# Redesigning a minibinder against bacterial peptidase M22

The binder covers a mostly helical surface of peptidase M22, a bacterial protein also called glycoprotease. Leucine, isoleucine and threonine side chains lie there among several arginines and a few acidic residues. The binder is an 88-residue miniprotein that meets this surface with its third and fourth helices.

Target sequence: MSPANMKILALDTSTSSGSVALMEGPILTAEWTLQSARTHNRRLLRTIDDLLRQTGRELAEMDGFAVSTGPGSFTGIRIGLTSMKTLAWVLGKPFAGIPTLDALAAPFRFSRLPVCAMLDARKKEVYCALYRADESNRICRPGPYRAIAPERIVDMIEEPTIFCGDGWLLYRRTLMEKLGRLAVEAPASQHVVRAGAVAELAARKFSAGMADDPVTAVPIYVRPSEAEINYPHLGQPSKSPADIDPDRCF

Starting binder sequence: MKEEIKKYVEEAKKELSKRPNPKKLIKIMKKVIKKYPEDKEEIVDAFSDVFEDLAETLEEKELSEEQEKEFLEAIAEYLKLRSKYLGK

Structure prediction before any mutation:
Amino acid sequence: MSPANMKILALDTSTSSGSVALMEGPILTAEWTLQSARTHNRRLLRTIDDLLRQTGRELAEMDGFAVSTGPGSFTGIRIGLTSMKTLAWVLGKPFAGIPTLDALAAPFRFSRLPVCAMLDARKKEVYCALYRADESNRICRPGPYRAIAPERIVDMIEEPTIFCGDGWLLYRRTLMEKLGRLAVEAPASQHVVRAGAVAELAARKFSAGMADDPVTAVPIYVRPSEAEINYPHLGQPSKSPADIDPDRCF
Amino acid sequence: MKEEIKKYVEEAKKELSKRPNPKKLIKIMKKVIKKYPEDKEEIVDAFSDVFEDLAETLEEKELSEEQEKEFLEAIAEYLKLRSKYLGK
Repeated sequence: MSPANMKILALDTSTSSGSVALMEGPILTAEWTLQSARTHNRRLLRTIDDLLRQTGRELAEMDGFAVSTGPGSFTGIRIGLTSMKTLAWVLGKPFAGIPTLDALAAPFRFSRLPVCAMLDARKKEVYCALYRADESNRICRPGPYRAIAPERIVDMIEEPTIFCGDGWLLYRRTLMEKLGRLAVEAPASQHVVRAGAVAELAARKFSAGMADDPVTAVPIYVRPSEAEINYPHLGQPSKSPADIDPDRCF
Repeated sequence: MKEEIKKYVEEAKKELSKRPNPKKLIKIMKKVIKKYPEDKEEIVDAFSDVFEDLAETLEEKELSEEQEKEFLEAIAEYLKLRSKYLGK
């Protein structure tokens, strides 16, 4: 199957916002994205139907299905994951799960600054990860996904850093006061997870022969910071930026 | 949409707003298809709104593992039927 002709239907339901995209080879043909505090505005099946109708495509024409896998809204992730897994399985097509924070950070692969992607985890916590572009303009995640109190973000930031995501929007006032010039806000359009980014990352997985097994695909879980006392790896030395695992670059 | 099918869809919405029940959604839809087999495509399409309403309701609540499993199974069953009858 040629990547240049591949039609990918992608979905993000991992936050209260929602996004659906059709990507055809290198072209994002259509994307619907709604940034909202209310999940009922997503209407997943209706939105998919409308997007396909407006682009003149049928669901059976899709060559692959992709979905964000979290961390994020637990129920929302499972609804989206189950929907895309089922469609891929019924139609006999490749499937890819994409970490939500990776999809949020992916548009910044040309940035000289590091990126802190942040999602609201409720209960005064955020899911976050730090990213850097490498010399090949791939965005790389040198460290783990974290679930932490937003105040602890300050401890992670040592240089001017781009902040994106609904976790940033929720806590930006406090974080800007503490970080000052180290906090660089992403453009307004980059605080929502875009299904176009999910599709693009999925296309790379498909072309690399790295499609996921829809039967075994599961949501990504990130344990809260309060559970850090019970994690033996918390005392391990940080990796150098030069030691970034190639599997964490995309 | 036929008036009889519309009435069943509205009754399903009303019933599910009182007590969200994914298995009952599938049973109701299958019963309507059995009653109006020539309209199976229209019925499956019309029930997408009921399914989406149920999904939104369940997303707003904290579900037990058993409730979530039942809902995910209903999603899968509905999508299989939708693919079979609508070809989408």

All the complexes described here are computer models, and the binding outcomes are predicted from them rather than measured. Each design makes one replacement in the best design so far and is compared with it.

Design 1. L58P, in the binder's third helix, is predicted to impair binding. The leucine only grazes target T75, and the proline makes no lasting contact with the target. Next door, binder E59 loses its salt bridge to target R42. Proline lacks the amide hydrogen that a helix needs, so a disturbed backbone probably matters more here than the small lost contact. The starting design remains the best design so far.

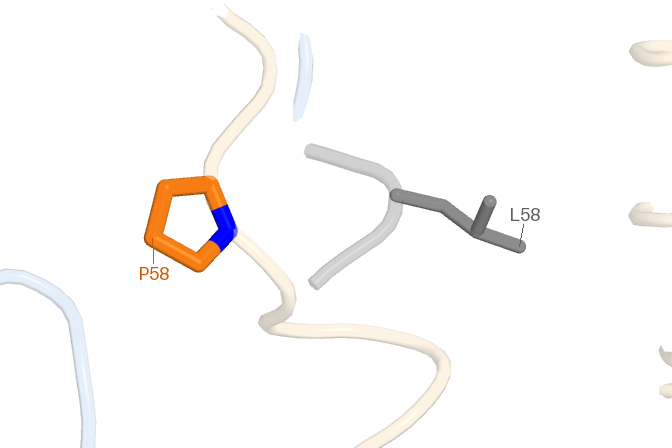
L58P, with the old binder laid onto the new pose, the old side chain in gray and the new one in orange; target residues are blue in close-ups, but none is near enough to appear here. Each close-up shows one of several predicted models, with close polar atoms joined by dashes; the text counts only contacts that most of the models share.

Design 2. Replacing the next residue, E59G, is predicted to impair binding. The glutamate forms a hydrogen bond to target T39 and a salt bridge with R42, while resting against target T75 and I79. With glycine, the binder cannot be placed reliably on the target. Glycine has no side chain to supply those interactions and also tends to loosen a helix, either of which could explain the result. E59 stays.

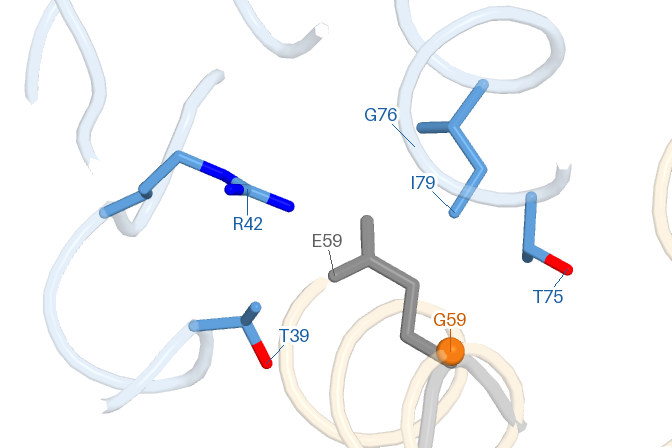
E59G, with the variant laid onto the earlier design's pose, beside target T39, R42, T75, G76 and I79.

Design 3. The prediction for F51R, in helix 3, is impaired binding. The phenylalanine has no consistent target contact, whereas the arginine reaches target L45. However, binder Y78 loses its own contact with that leucine, binder E52 loses its hydrogen bond to the backbone of target L44, and binder E59 leaves target T75. The new contact seems to cost more among its neighbors than it brings, and F51 is retained.

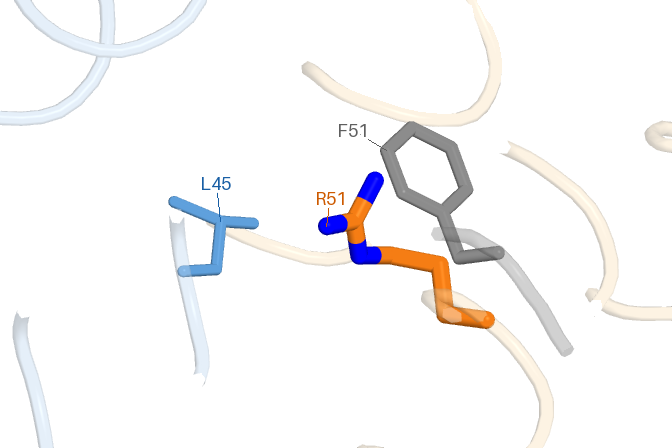
F51R, shown with target L45.

Design 4. In helix 4, L79F is predicted to impair binding. The leucine fits against target L45, S83 and T86. Phenylalanine keeps L45 and S83 but trades T86 for L87. That exchange alone does not explain the outcome, although a broad, rigid ring may suit the space less well than a branched side chain. The binder keeps L79.

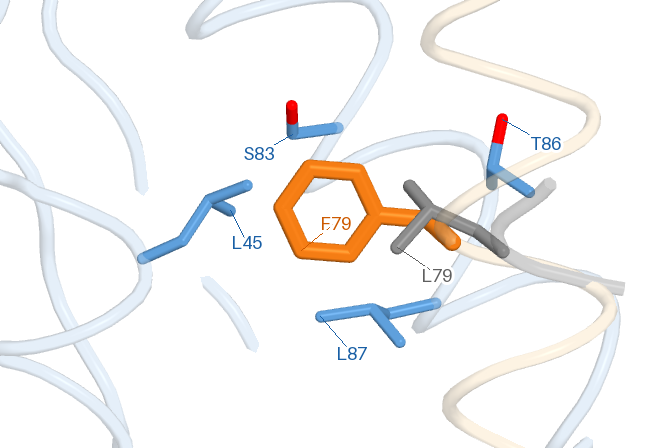
L79F among target L45, S83, T86 and L87.

Design 5. D53W, back in helix 3, is predicted to impair binding. The aspartate forms a salt bridge with target R43, and the tryptophan variant has no dependable modeled position. A bulky neutral ring cannot balance the arginine's charge as a carboxylate does, which is a plausible cause. The replacement is dropped.

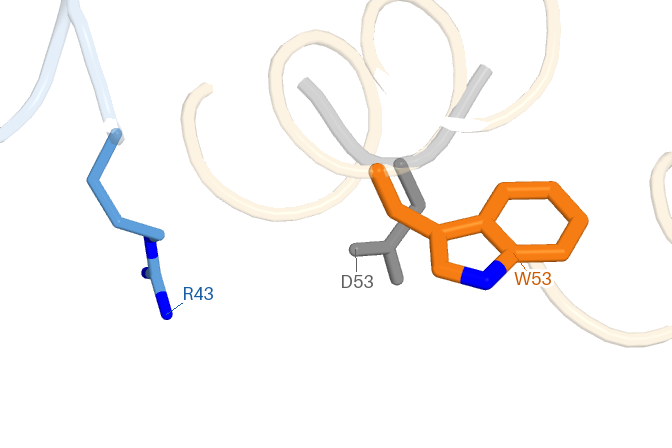
D53W next to target R43.

Design 6. E52R, in the same helix, is predicted to impair binding severely. The glutamate lies along target R43, L44 and L45 and forms hydrogen bonds to the backbone of L44 and L45. How the arginine variant sits on the target is uncertain. Backbone NH groups near the start of a helix welcome a negatively charged acceptor, so a positively charged donor is probably a poor match, especially beside the target's arginines. The starting design still stands.

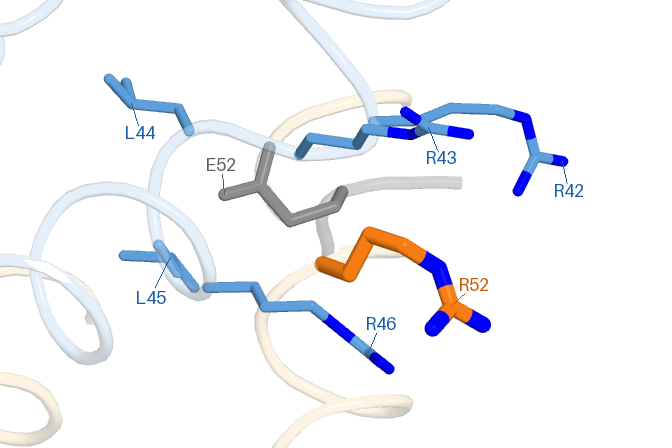
E52R beside the target stretch from R42 to R46.

Design 7. With L58H in helix 3, binding is predicted to be greatly impaired. The leucine's light touch on target T75 does not account for so large an effect, and the histidine variant yields no trustworthy arrangement to inspect. A polar ring may be hard to accommodate where a nonpolar side chain sits. Leucine is kept, having fared better than both proline and histidine.

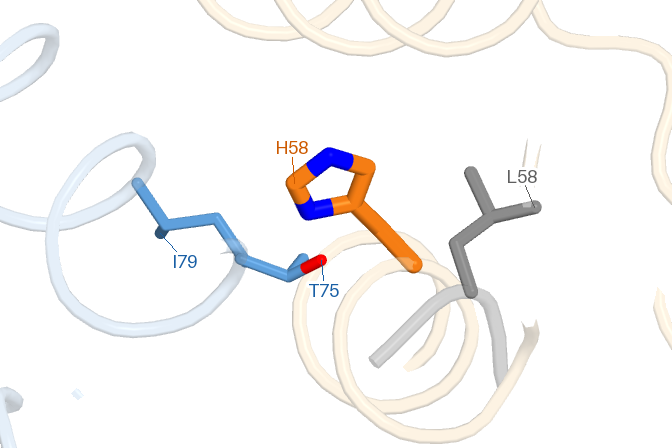
L58H, with the variant laid onto the earlier design's pose, near target T75 and I79.

Design 8. D45Y, earlier in helix 3, is predicted to improve binding greatly. The binder's aspartate sits close to target D49, bringing like charges together. Tyrosine is neutral and only brushes that residue. With so little new contact, the gain probably comes from relieving repulsion, though this design cannot show whether other neutral residues would do as well. It becomes the best design so far, and Y45 is carried forward.

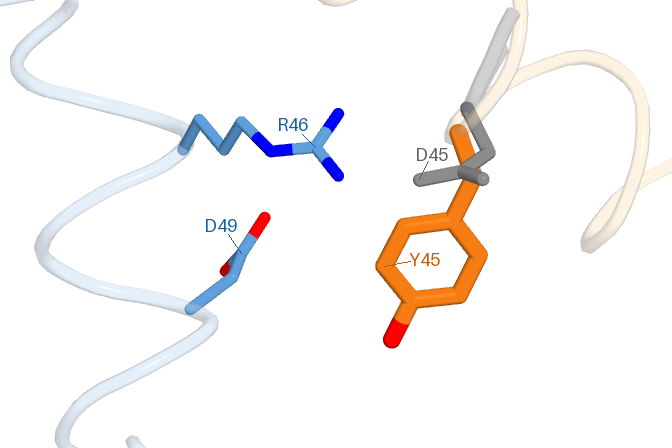
D45Y, shown with target R46 and D49.

Design 9. Shortening an acid in helix 3, E59D, is predicted to impair binding sharply. In the best design so far, the glutamate contacts target T39, T75 and I79 and pairs with R42. Aspartate still touches T39 and T75 and forms a hydrogen bond to T39, but it loses I79 and the salt bridge. Binder L58 also loses a contact it had with target I79, while binder S48 gains one with target L45. The charge is unchanged, so this result, together with E59G, suggests that the position needs glutamate's reach. E59 stays.

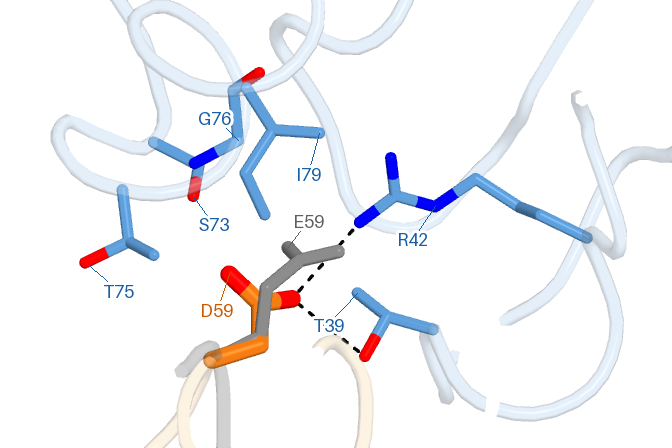
E59D among target T39, R42, S73, T75, G76 and I79.

Design 10. For E52P, in helix 3, the prediction is strongly impaired binding. Here the glutamate contacts target R43 and L45 and forms hydrogen bonds to the backbone of L44, L45 and R46. Proline retains only the R43 contact. Binder D53 loses its salt bridge to target R43 and binder E59 leaves target T75, although binder D49 gains contact with target R46. As with arginine, the missing carboxylate is a likely cause, and proline may also bend the helix. The replacement is discarded.

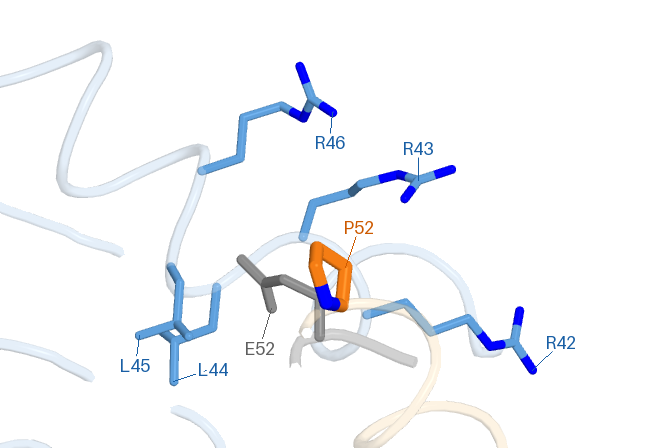
E52P alongside target R42, R43, L44, L45 and R46.

Design 11. A55I, also in helix 3, is predicted to improve binding. Alanine touches only target I79, while isoleucine spans target I79 and L45. The larger nonpolar side chain presumably buries more hydrophobic surface, enough to outweigh the loss of binder E59's contact with target T75. I55 joins Y45 in the best design so far.

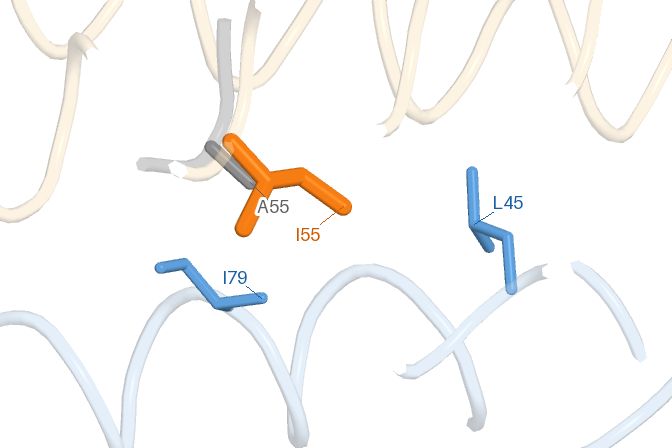
A55I with target L45 and I79.

Design 12. The helix 3 replacement E52D is predicted to improve binding. Aspartate gives up glutamate's packing against target L44, but keeps the contacts with R43 and L45 and the hydrogen bonds to the backbone of L44, L45 and R46. Nearby, binder S48 gains contact with target L45 and a hydrogen bond to target D49, and the binder's own D49 gains a backbone hydrogen bond with target R43. The shorter acid may let the helix settle closer. Compare position 59, where the same shortening costs the carboxylate its charged partner. D52 is carried forward with Y45 and I55.

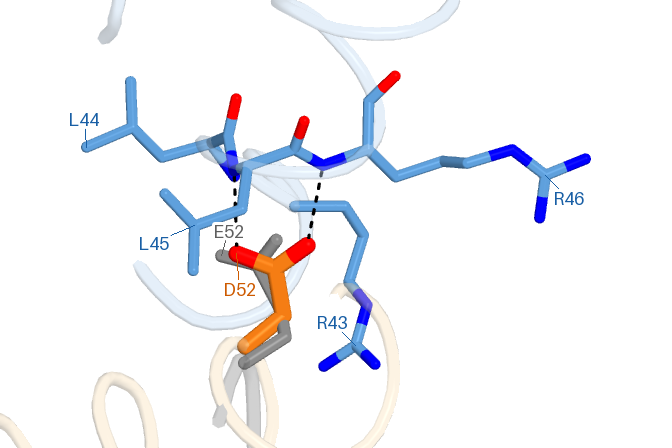
E52D beside target R43, L44, L45 and R46.

Design 13. L72K, in helix 4, is predicted to impair binding severely. In the best design so far, the leucine rests against target R78 and I79, whereas lysine contacts target T82 instead. Binder L58 loses target T75 and binder K80 loses target T86, while binder Y45 picks up target R53. The likely problem is a loss of nonpolar packing combined with a new positive charge near target R78. L72 is retained.

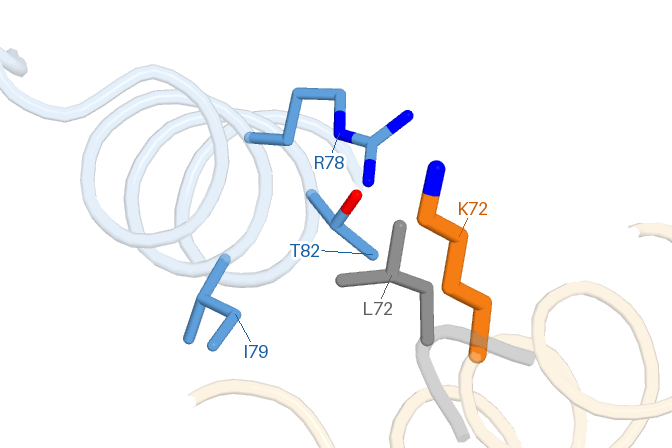
L72K near target R78, I79 and T82.

Design 14. At the same position, L72S is predicted to impair binding. Serine loses the leucine's contacts with target R78 and I79 and only skims T82. The penalty is smaller than for lysine, which fits the idea that both replacements sacrifice packing but only lysine adds an unfavorable charge. The leucine stays.

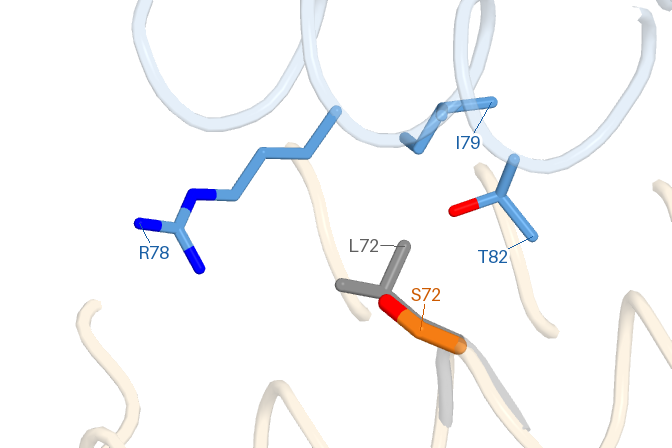
L72S, shown with target R78, I79 and T82.

Design 15. E68N, in helix 4, is predicted to leave binding essentially unchanged. The glutamate has a hydrogen bond to target T75 and a salt bridge with R78, while asparagine makes only glancing contact with R78. The contacts do not explain why this costs so little, although salt bridges exposed to water often contribute only modestly. The replacement is not adopted.

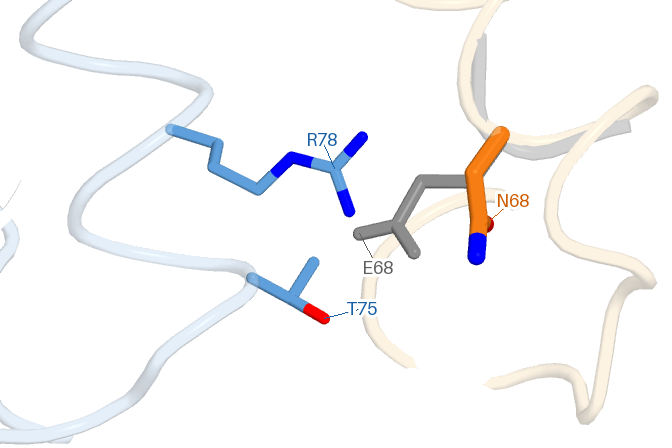
E68N beside target T75 and R78.

The best design overall is design 12, which combines D45Y, E52D and A55I. Its interface is modeled with confidence, and it is predicted to bind far better than the starting design.

Final binder sequence: MKEEIKKYVEEAKKELSKRPNPKKLIKIMKKVIKKYPEDKEEIVYAFSDVFDDLIETLEEKELSEEQEKEFLEAIAEYLKLRSKYLGK

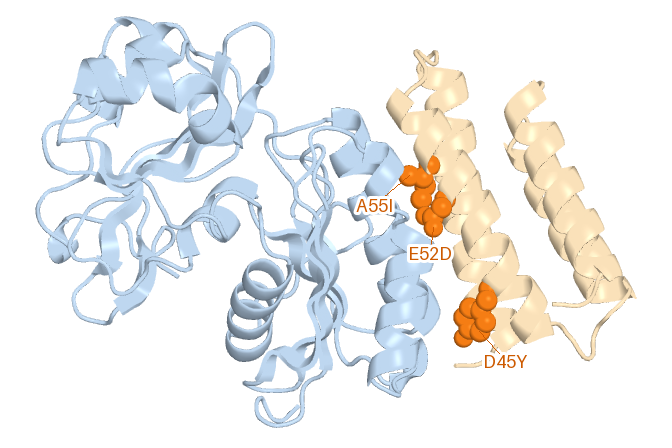
The whole final complex, with the target in pale blue, the binder in pale orange and the side chains from D45Y, E52D and A55I as orange spheres.

Against this target, the predictions favor carefully placed acids around a nonpolar center. Binder position 52 needs a carboxylate facing the backbone of target L44 to R46, preferably aspartate. Position 59 needs the longer glutamate to reach target R42, and aspartate at 53 suits target R43. At position 45, which faces target D49, neutral tyrosine is much preferred to aspartate. The salt bridge from binder position 68 appears dispensable.

For packing, the models favor isoleucine at 55 across target L45 and I79, leucines at binder positions 58, 72 and 79, and phenylalanine over arginine at 51. They argue against proline at 52 or 58, glycine at 59, positive charge at 52 or 72, a small polar residue at 72, and the ring-bearing replacements tried at 53, 58 and 79.